The target is a helix-turn-helix transcriptional regulator from Staphylococcus, possibly a single domain of it.

Target sequence: MSEVIVKKEPVTLKVLRAKHNYTQAQAGAKVGVSGDVWHNWEKGKTFPNIPQLQRIEKEYDVTYNDIIFLTNNNG

The site combines a helical surface, including target I50, L53, E57, Y64 and N65, with loop residues such as target F47 and F69. An 86-residue minibinder meets it mainly through the binder's third and fourth helices.

Starting binder: SEEEEIAKLSKEDKKIVKAARKIVKKVMKRVAKIAEKGEVSEKDEAFKKKARETLQAIYEALKKFGDKLSELFILMMQVNTALAAQ

Structure prediction before any mutation:
């Protein structure tokens, strides 16, 4: 029997966006960035700077600990 | 440079930042060891929970410095992601 290790579930930015039914462009606009910038965050290619992260926390009602930034399986 | 920005901080803030960098490095090393062994013990789960709480506290204490500590915060985001992946 394999061990189940999924426990705490911080959310990815993609999940956070999906909860609001936003496109990447709409999600980015909420925090002052383009949809392409938001897309790259979702893919783990880049990371928000601290002001951007604070905007994400405020606009999406989350904390630093609630968010994971995938290095994802494509990278 | 981030070292130059840290040097400009008050004595108290420098102490906090240096302690935080040390903690983040220790967490990173421990996470790498957990990933290497390929399974997560109960002790490792307790460590991961406490580490994520600690990284949150560091973020809250240091976010006021913003871009002055960008390298540290990027590292913290990477470590937090690695903790969640375990």
């Amino acid at each position: 029997m394999s061990e189940v290790i999924v426990k705490k579930e911080p959310v990815t930015l993609k999940v956070l966006r999906a909860k609001h039914n936003y496109t990447q462009a709409q999600a980015g606009a909420k925090v002052g960035v383009s949809g392409d910038v938001w897309h790259n965050w979702e893919k783990g290619k880049t990371f928000p700077n601290i002001p951007q992260l604070q905007r994400i926390e405020k606009e999406y009602d989350v904390t630093y600990n609630d968010i994971i930034f995938l290095t994802n399986n494509n990278g | 440079s981030e070292e130059e920005e840290i040097a400009k901080l008050s004595k108290e803030d420098k102490k906090i930042v240096k302690a935080a960098r040390k903690i983040v490095k220790k967490v990173m090393k421990r996470v790498a060891k957990i990933a290497e062994k390929g399974e997560v013990s109960e002790k490792d789960e307790a460590f991961k929970k406490k580490a994520r709480e600690t990284l949150q506290a560091i973020y809250e204490a240091l976010k006021k410095f913003g871009d002055k500590l960008s390298e540290l915060f990027i590292l913290m985001m990477q470590v937090n992601t690695a903790l969640a992946a375990q």

All structures and outcomes here are model predictions, not laboratory measurements. Each trial changes the parent sequence, meaning the best binder so far, and is compared with it.

## Trial 1: Y59F and D67P

Problem: Binder Y59, on helix 3, rests against target I50, L53, E57 and Y64 and hydrogen-bonds to E57. Binder D67, in a loop, grazes target N49 and P51. What do Y59F and D67P do together?

Solution: The pair is far inferior by the score, and no reliable complex is predicted. Losing the tyrosine hydroxyl or stiffening the loop could each be responsible.

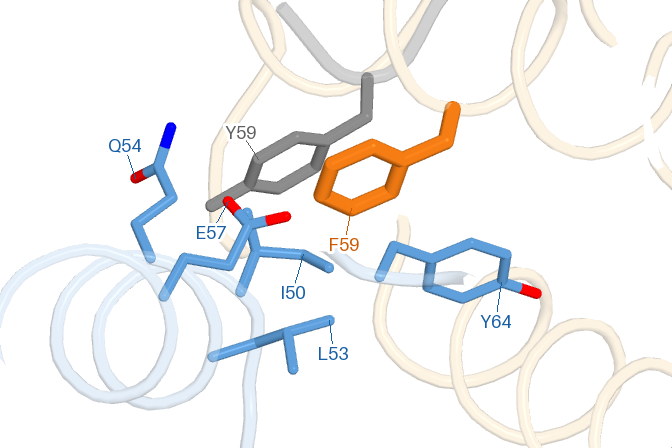
Binder Y59F near target I50, L53, Q54, E57 and Y64, with the old side chain gray, the new one orange and target residues blue. The close-ups each come from a single predicted structure, whose polar contacts are dashed; the text counts only contacts that most of the models share.

## Trial 2: E53R

Problem: Binder E53, on helix 3, only brushes target N65. Does reversing its charge with E53R matter?

Solution: Predicted affinity is about unchanged, and the parent sequence stays. Arginine makes the same faint contact, suggesting that charge matters little here.

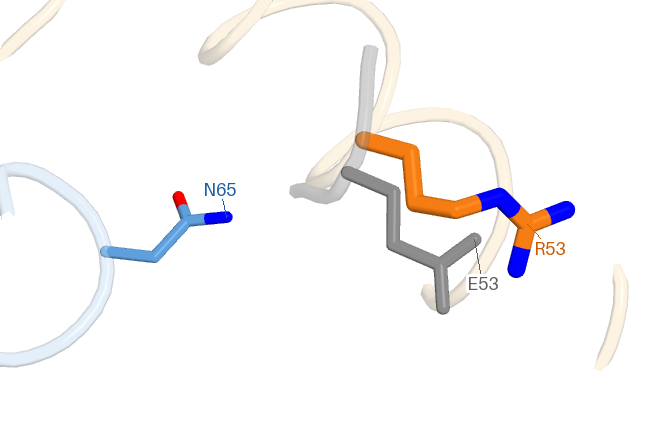
Binder E53R beside target N65.

## Trial 3: Q86N

Problem: Q86, the binder's last residue, has no lasting target contact. What follows from shortening it with Q86N?

Solution: The two are about level by the score, so the change is not kept. Asparagine also stays clear of the target.

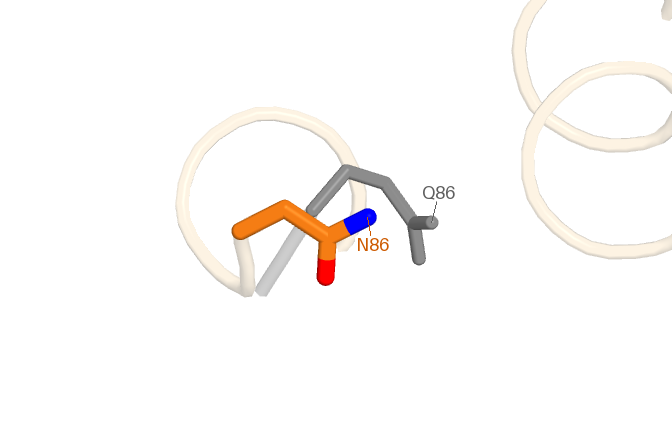
Binder Q86N, with the old binder superimposed on the new pose and no target residue near enough to draw.

## Trial 4: N80E

Problem: Binder N80, on helix 4, lies against target Y64. How does the longer, charged side chain of N80E fare?

Solution: It is expected to enhance affinity greatly and enters the parent sequence. E80 keeps the packing and adds a hydrogen bond to target Y64, probably because its carboxylate can reach the tyrosine hydroxyl. Binder K63, D67 and F73 also settle against target Q54, P51 and N49, respectively. Hydrogen bonds from binder Q56 to the target N65 backbone, and from the binder M76 backbone to target Y64, disappear.

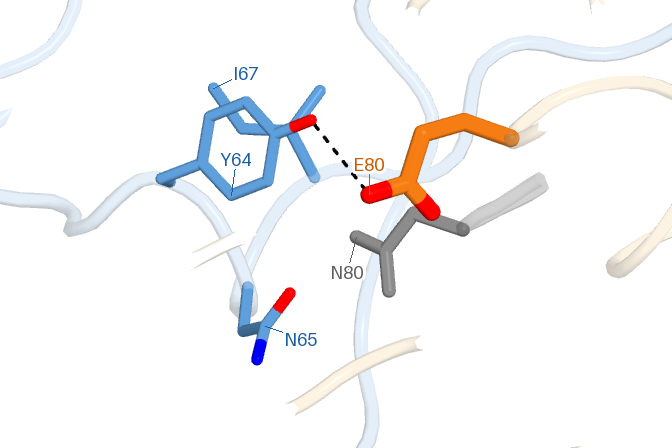
Binder N80E with target Y64, N65 and I67.

## Trial 5: L55T and A85H

Problem: Binder L55, on helix 3, now just skims target Y64, and binder A85, on helix 4, has no regular partner. What happens with L55T and A85H?

Solution: A large reduction in affinity is expected, and the binder's placement becomes uncertain. The sparse contacts do not explain this. Threonine may support the helix less well, but neither change is isolated.

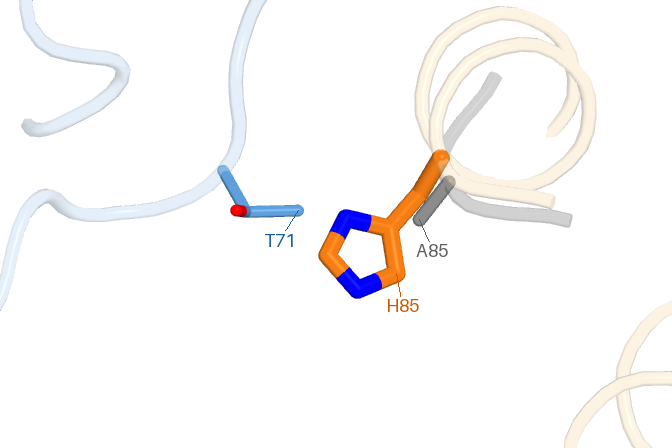
Binder A85H near target T71.

## Trial 6: D67Y

Problem: Binder loop residue D67 leans on target P51. What does an aromatic ring, D67Y, do here?

Solution: The variant is much inferior by the score and has no dependable pose. Rings often stack well on proline, but this loop may need the small, polar aspartate to hold its shape.

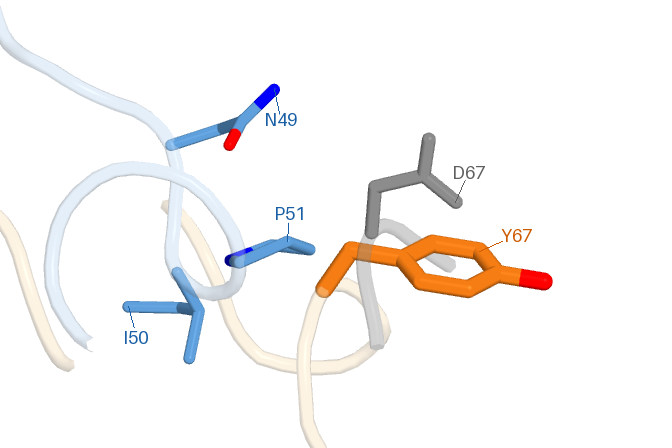
Binder D67Y with target N49, I50 and P51.

## Trial 7: Y59L

Problem: Binder Y59 spans target I50, L53 and Y64 while hydrogen-bonding to target E57. How does the aliphatic Y59L compare?

Solution: It is expected to reduce affinity sharply, and no convincing complex emerges. Leucine is hydrophobic but lacks both the broad ring and the hydroxyl, either of which may be needed.

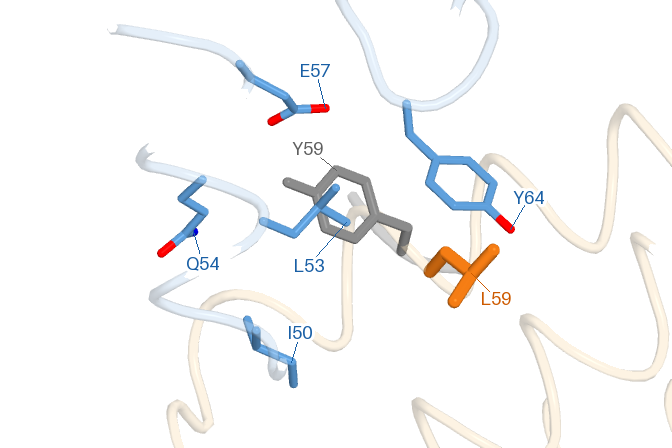
Binder Y59L among target I50, L53, Q54, E57 and Y64.

## Trial 8: R52I

Problem: Binder R52, on helix 3, hydrogen-bonds to the backbone of target N65. What is the effect of R52I?

Solution: Isoleucine is far inferior by the score, leaving the pose unresolved. Its side chain cannot donate a hydrogen bond, which plausibly loosens this edge of the interface.

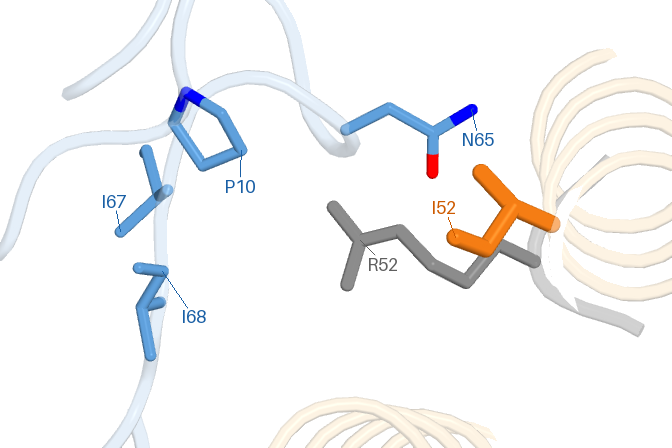
Binder R52I near target P10, N65, I67 and I68.

## Trial 9: F73I

Problem: Binder F73, on helix 4, covers target N49, I50 and L53. How does the site respond to F73I?

Solution: The change is expected to reduce affinity. Isoleucine still meets target I50 and L53 but misses N49. Binder I74 and M77 find new contacts, while binder Y59 leaves target I50, Q56 stops packing against target N65, and M77 leaves target Y64. The ring probably fills this space better.

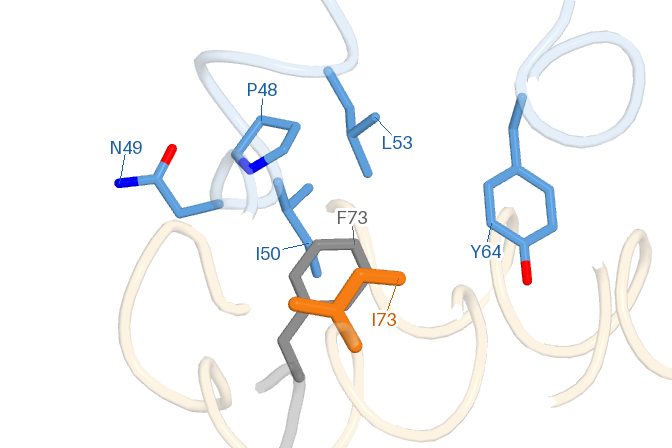
Binder F73I with target P48, N49, I50, L53 and Y64.

## Trial 10: E80M

Problem: Binder E80 both presses on target Y64 and hydrogen-bonds to it. What comes of the nonpolar E80M?

Solution: Predicted affinity falls steeply, and the model cannot place the binder with confidence. Methionine offers length without a strong hydrogen-bond acceptor, so reach alone seems insufficient.

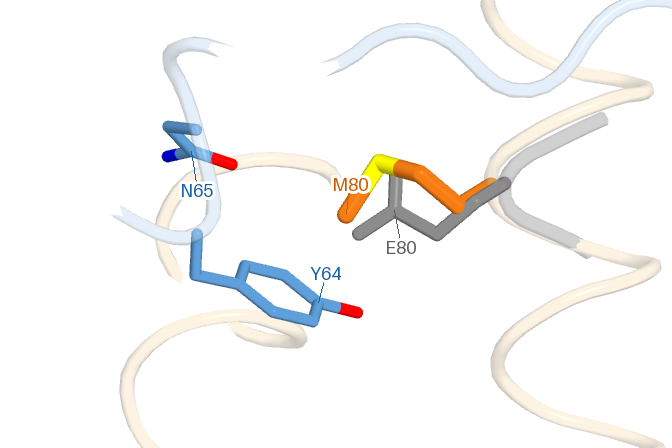
Binder E80M near target Y64 and N65, with the variant superimposed on the parent's pose.

## Trial 11: L55W

Problem: Binder L55 makes only glancing contact with target Y64. What does the larger L55W do?

Solution: It is inferior by the score. Tryptophan gets no firmer hold on target Y64. Binder K63 gains a salt bridge to target E57, and binder I74 and T81 reach target F47. However, binder E80 loses target Y64, and T81 loses its hydrogen bond to the target F69 backbone. The bulk may displace helix 4.

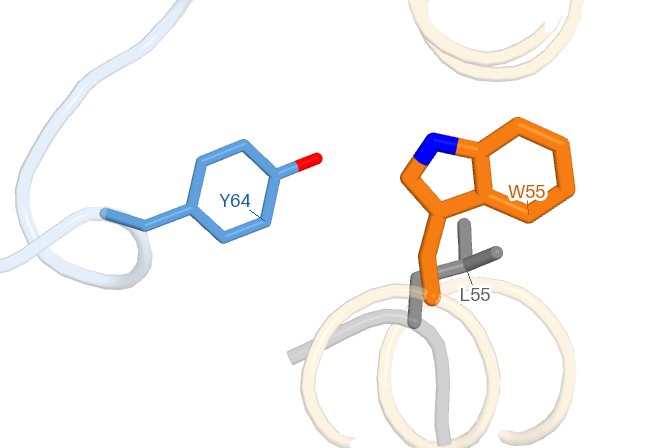
Binder L55W beside target Y64.

## Trial 12: R52F and G66F

Problem: Binder R52 bonds to the target N65 backbone, and binder loop residue G66 sits lightly by target I50 and P51. How do R52F and G66F fare together?

Solution: They are expected to reduce affinity greatly, with no trustworthy pose. Phenylalanine removes arginine's donors and may also crowd the loop, but the two effects cannot be separated.

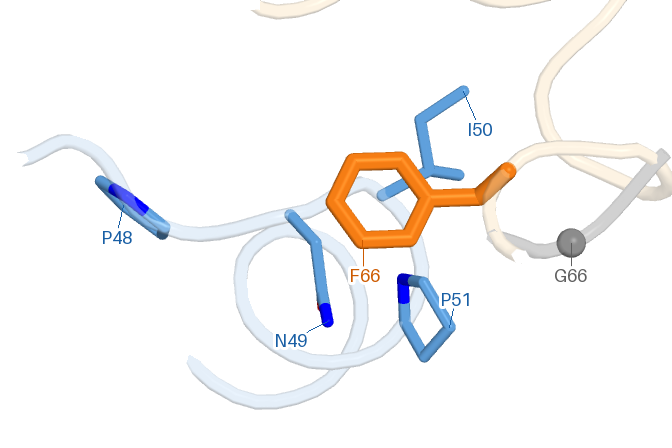
Binder G66F near target P48, N49, I50 and P51, with the variant superimposed on the parent's pose.

## Trial 13: G66E

Problem: Binder G66 has no side chain and only grazes target I50 and P51. What happens with G66E alone?

Solution: This variant is far inferior by the score. Glutamate makes the same light contacts, and binder M77 parts from target Y64, which hardly explains so large a drop. The loop may need a backbone shape that glycine adopts most easily.

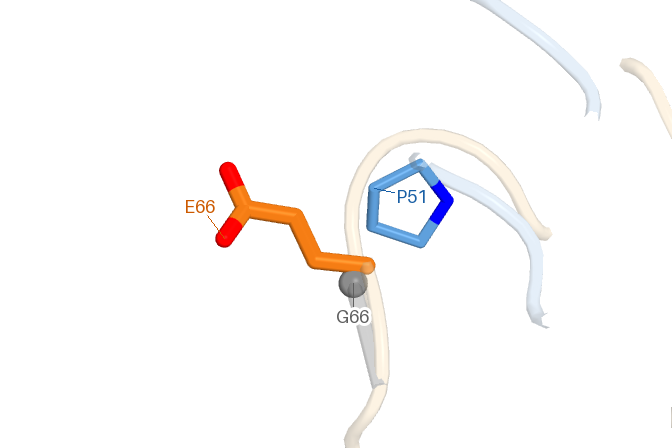
Binder G66E beside target P51.

## Trial 14: Q56E

Problem: Binder Q56, on helix 3, nestles against target Y64 and N65 and hydrogen-bonds to N65. How does the similarly shaped Q56E behave?

Solution: A large loss of affinity is expected, and the docking becomes unreliable. Glutamate swaps the amide's donor group for a negative charge, so polar chemistry probably matters as well as shape.

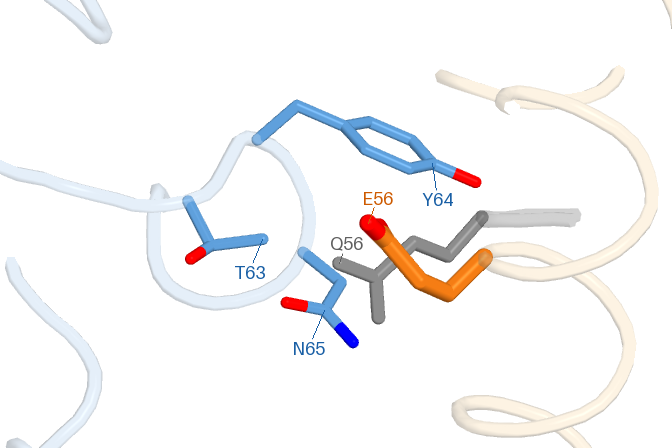
Binder Q56E with target T63, Y64 and N65.

## Trial 15: F73E and E80Q

Problem: Binder F73 lies over target N49, I50 and L53, while binder E80 bonds to target Y64. What results from F73E with E80Q?

Solution: The combination is much inferior by the score and yields no credible pose. It puts a charge against hydrophobic residues and neutralizes the partner of target Y64. Either could be costly.

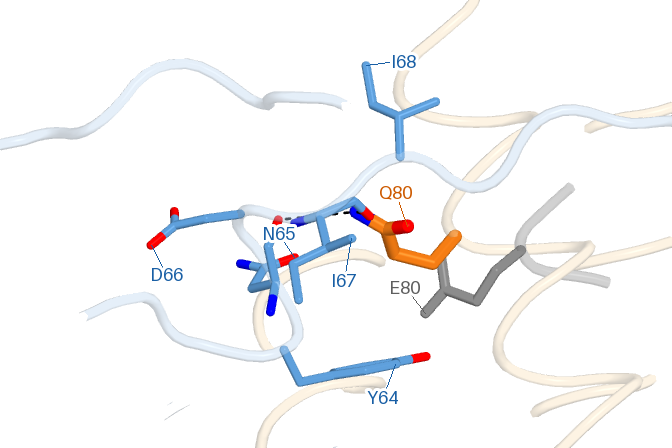
Binder E80Q near target Y64, N65, D66, I67 and I68.

## Trial 16: T81V

Problem: Binder T81, on helix 4, hydrogen-bonds to the target F69 backbone and touches target F69, L70 and T71. What does replacing its hydroxyl with a methyl, T81V, do?

Solution: Valine is expected to enhance affinity and joins the parent sequence. It gives up the hydrogen bond and target L70, keeps F69 and T71, and reaches target F47, which binder Q78 releases. Nonpolar contact with these phenylalanines apparently outweighs the lost bond.

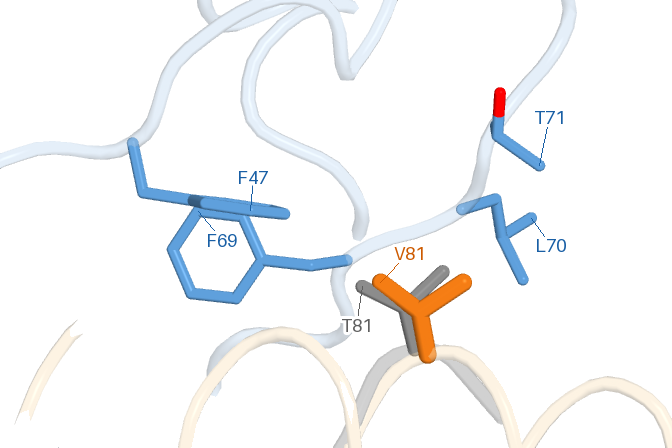
Binder T81V with target F47, F69, L70 and T71.

## Trial 17: Y59V

Problem: Binder Y59 still bonds to target E57 and rests on target I50, L53 and Y64. How does Y59V fare in this parent sequence?

Solution: It is far inferior by the score, with no settled pose. Valine probably leaves a gap and, like the other replacements here, has no hydroxyl for target E57.

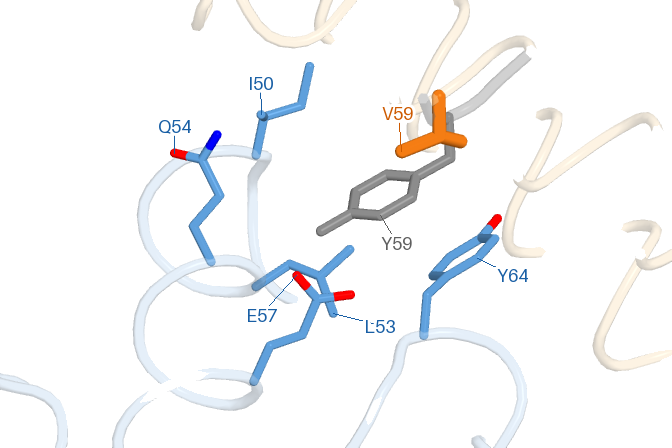
Binder Y59V among target I50, L53, Q54, E57 and Y64.

## Trial 18: I74E and L75Y

Problem: Binder I74 and L75, on helix 4, make no persistent target contact in the parent sequence. What do I74E and L75Y do?

Solution: The pair is superior by the score and is kept. E74 brushes target F47, Y75 stays off the target, and the binder R52 backbone gains a hydrogen bond to target N65. These contacts give no clear explanation, and neither change can be credited alone.

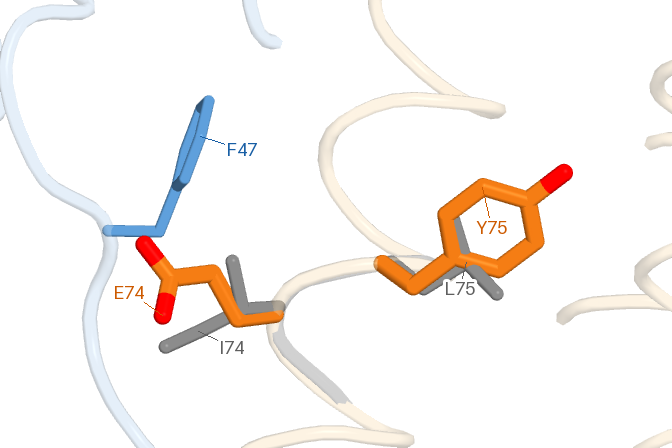
Binder I74E and L75Y with target F47.

## What the target wants

The best design carries I74E, L75Y, N80E and T81V. It is far superior to the starting binder by the score, and its interface is predicted with confidence.

Final binder: SEEEEIAKLSKEDKKIVKAARKIVKKVMKRVAKIAEKGEVSEKDEAFKKKARETLQAIYEALKKFGDKLSELFEYMMQVEVALAAQ

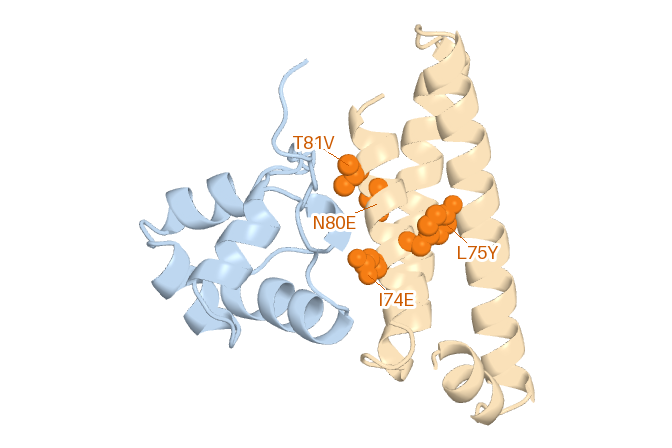
The final complex, with the target pale blue, the binder pale orange and side chains that differ from the start as orange spheres.

The predictions favor hydrophobic packing with well-placed polar partners. Binder Y59 and F73 supply aromatic rings against target I50 and L53, and the tyrosine also bonds to target E57. Target Y64 prefers glutamate at binder position 80, while target N65 is best served by binder R52 and Q56. Near target F47 and F69, valine is favored over threonine at binder position 81. Binder M77, A84 and K63 complete the modelled interface, though none is varied.

The predictions argue against shrinking the aromatic residues, removing the hydrogen-bond donors at binder positions 52, 56 and 59, placing tryptophan at 55, or replacing loop residues G66 and D67 with larger ones. Binder positions 53 and 86 tolerate the changes tried.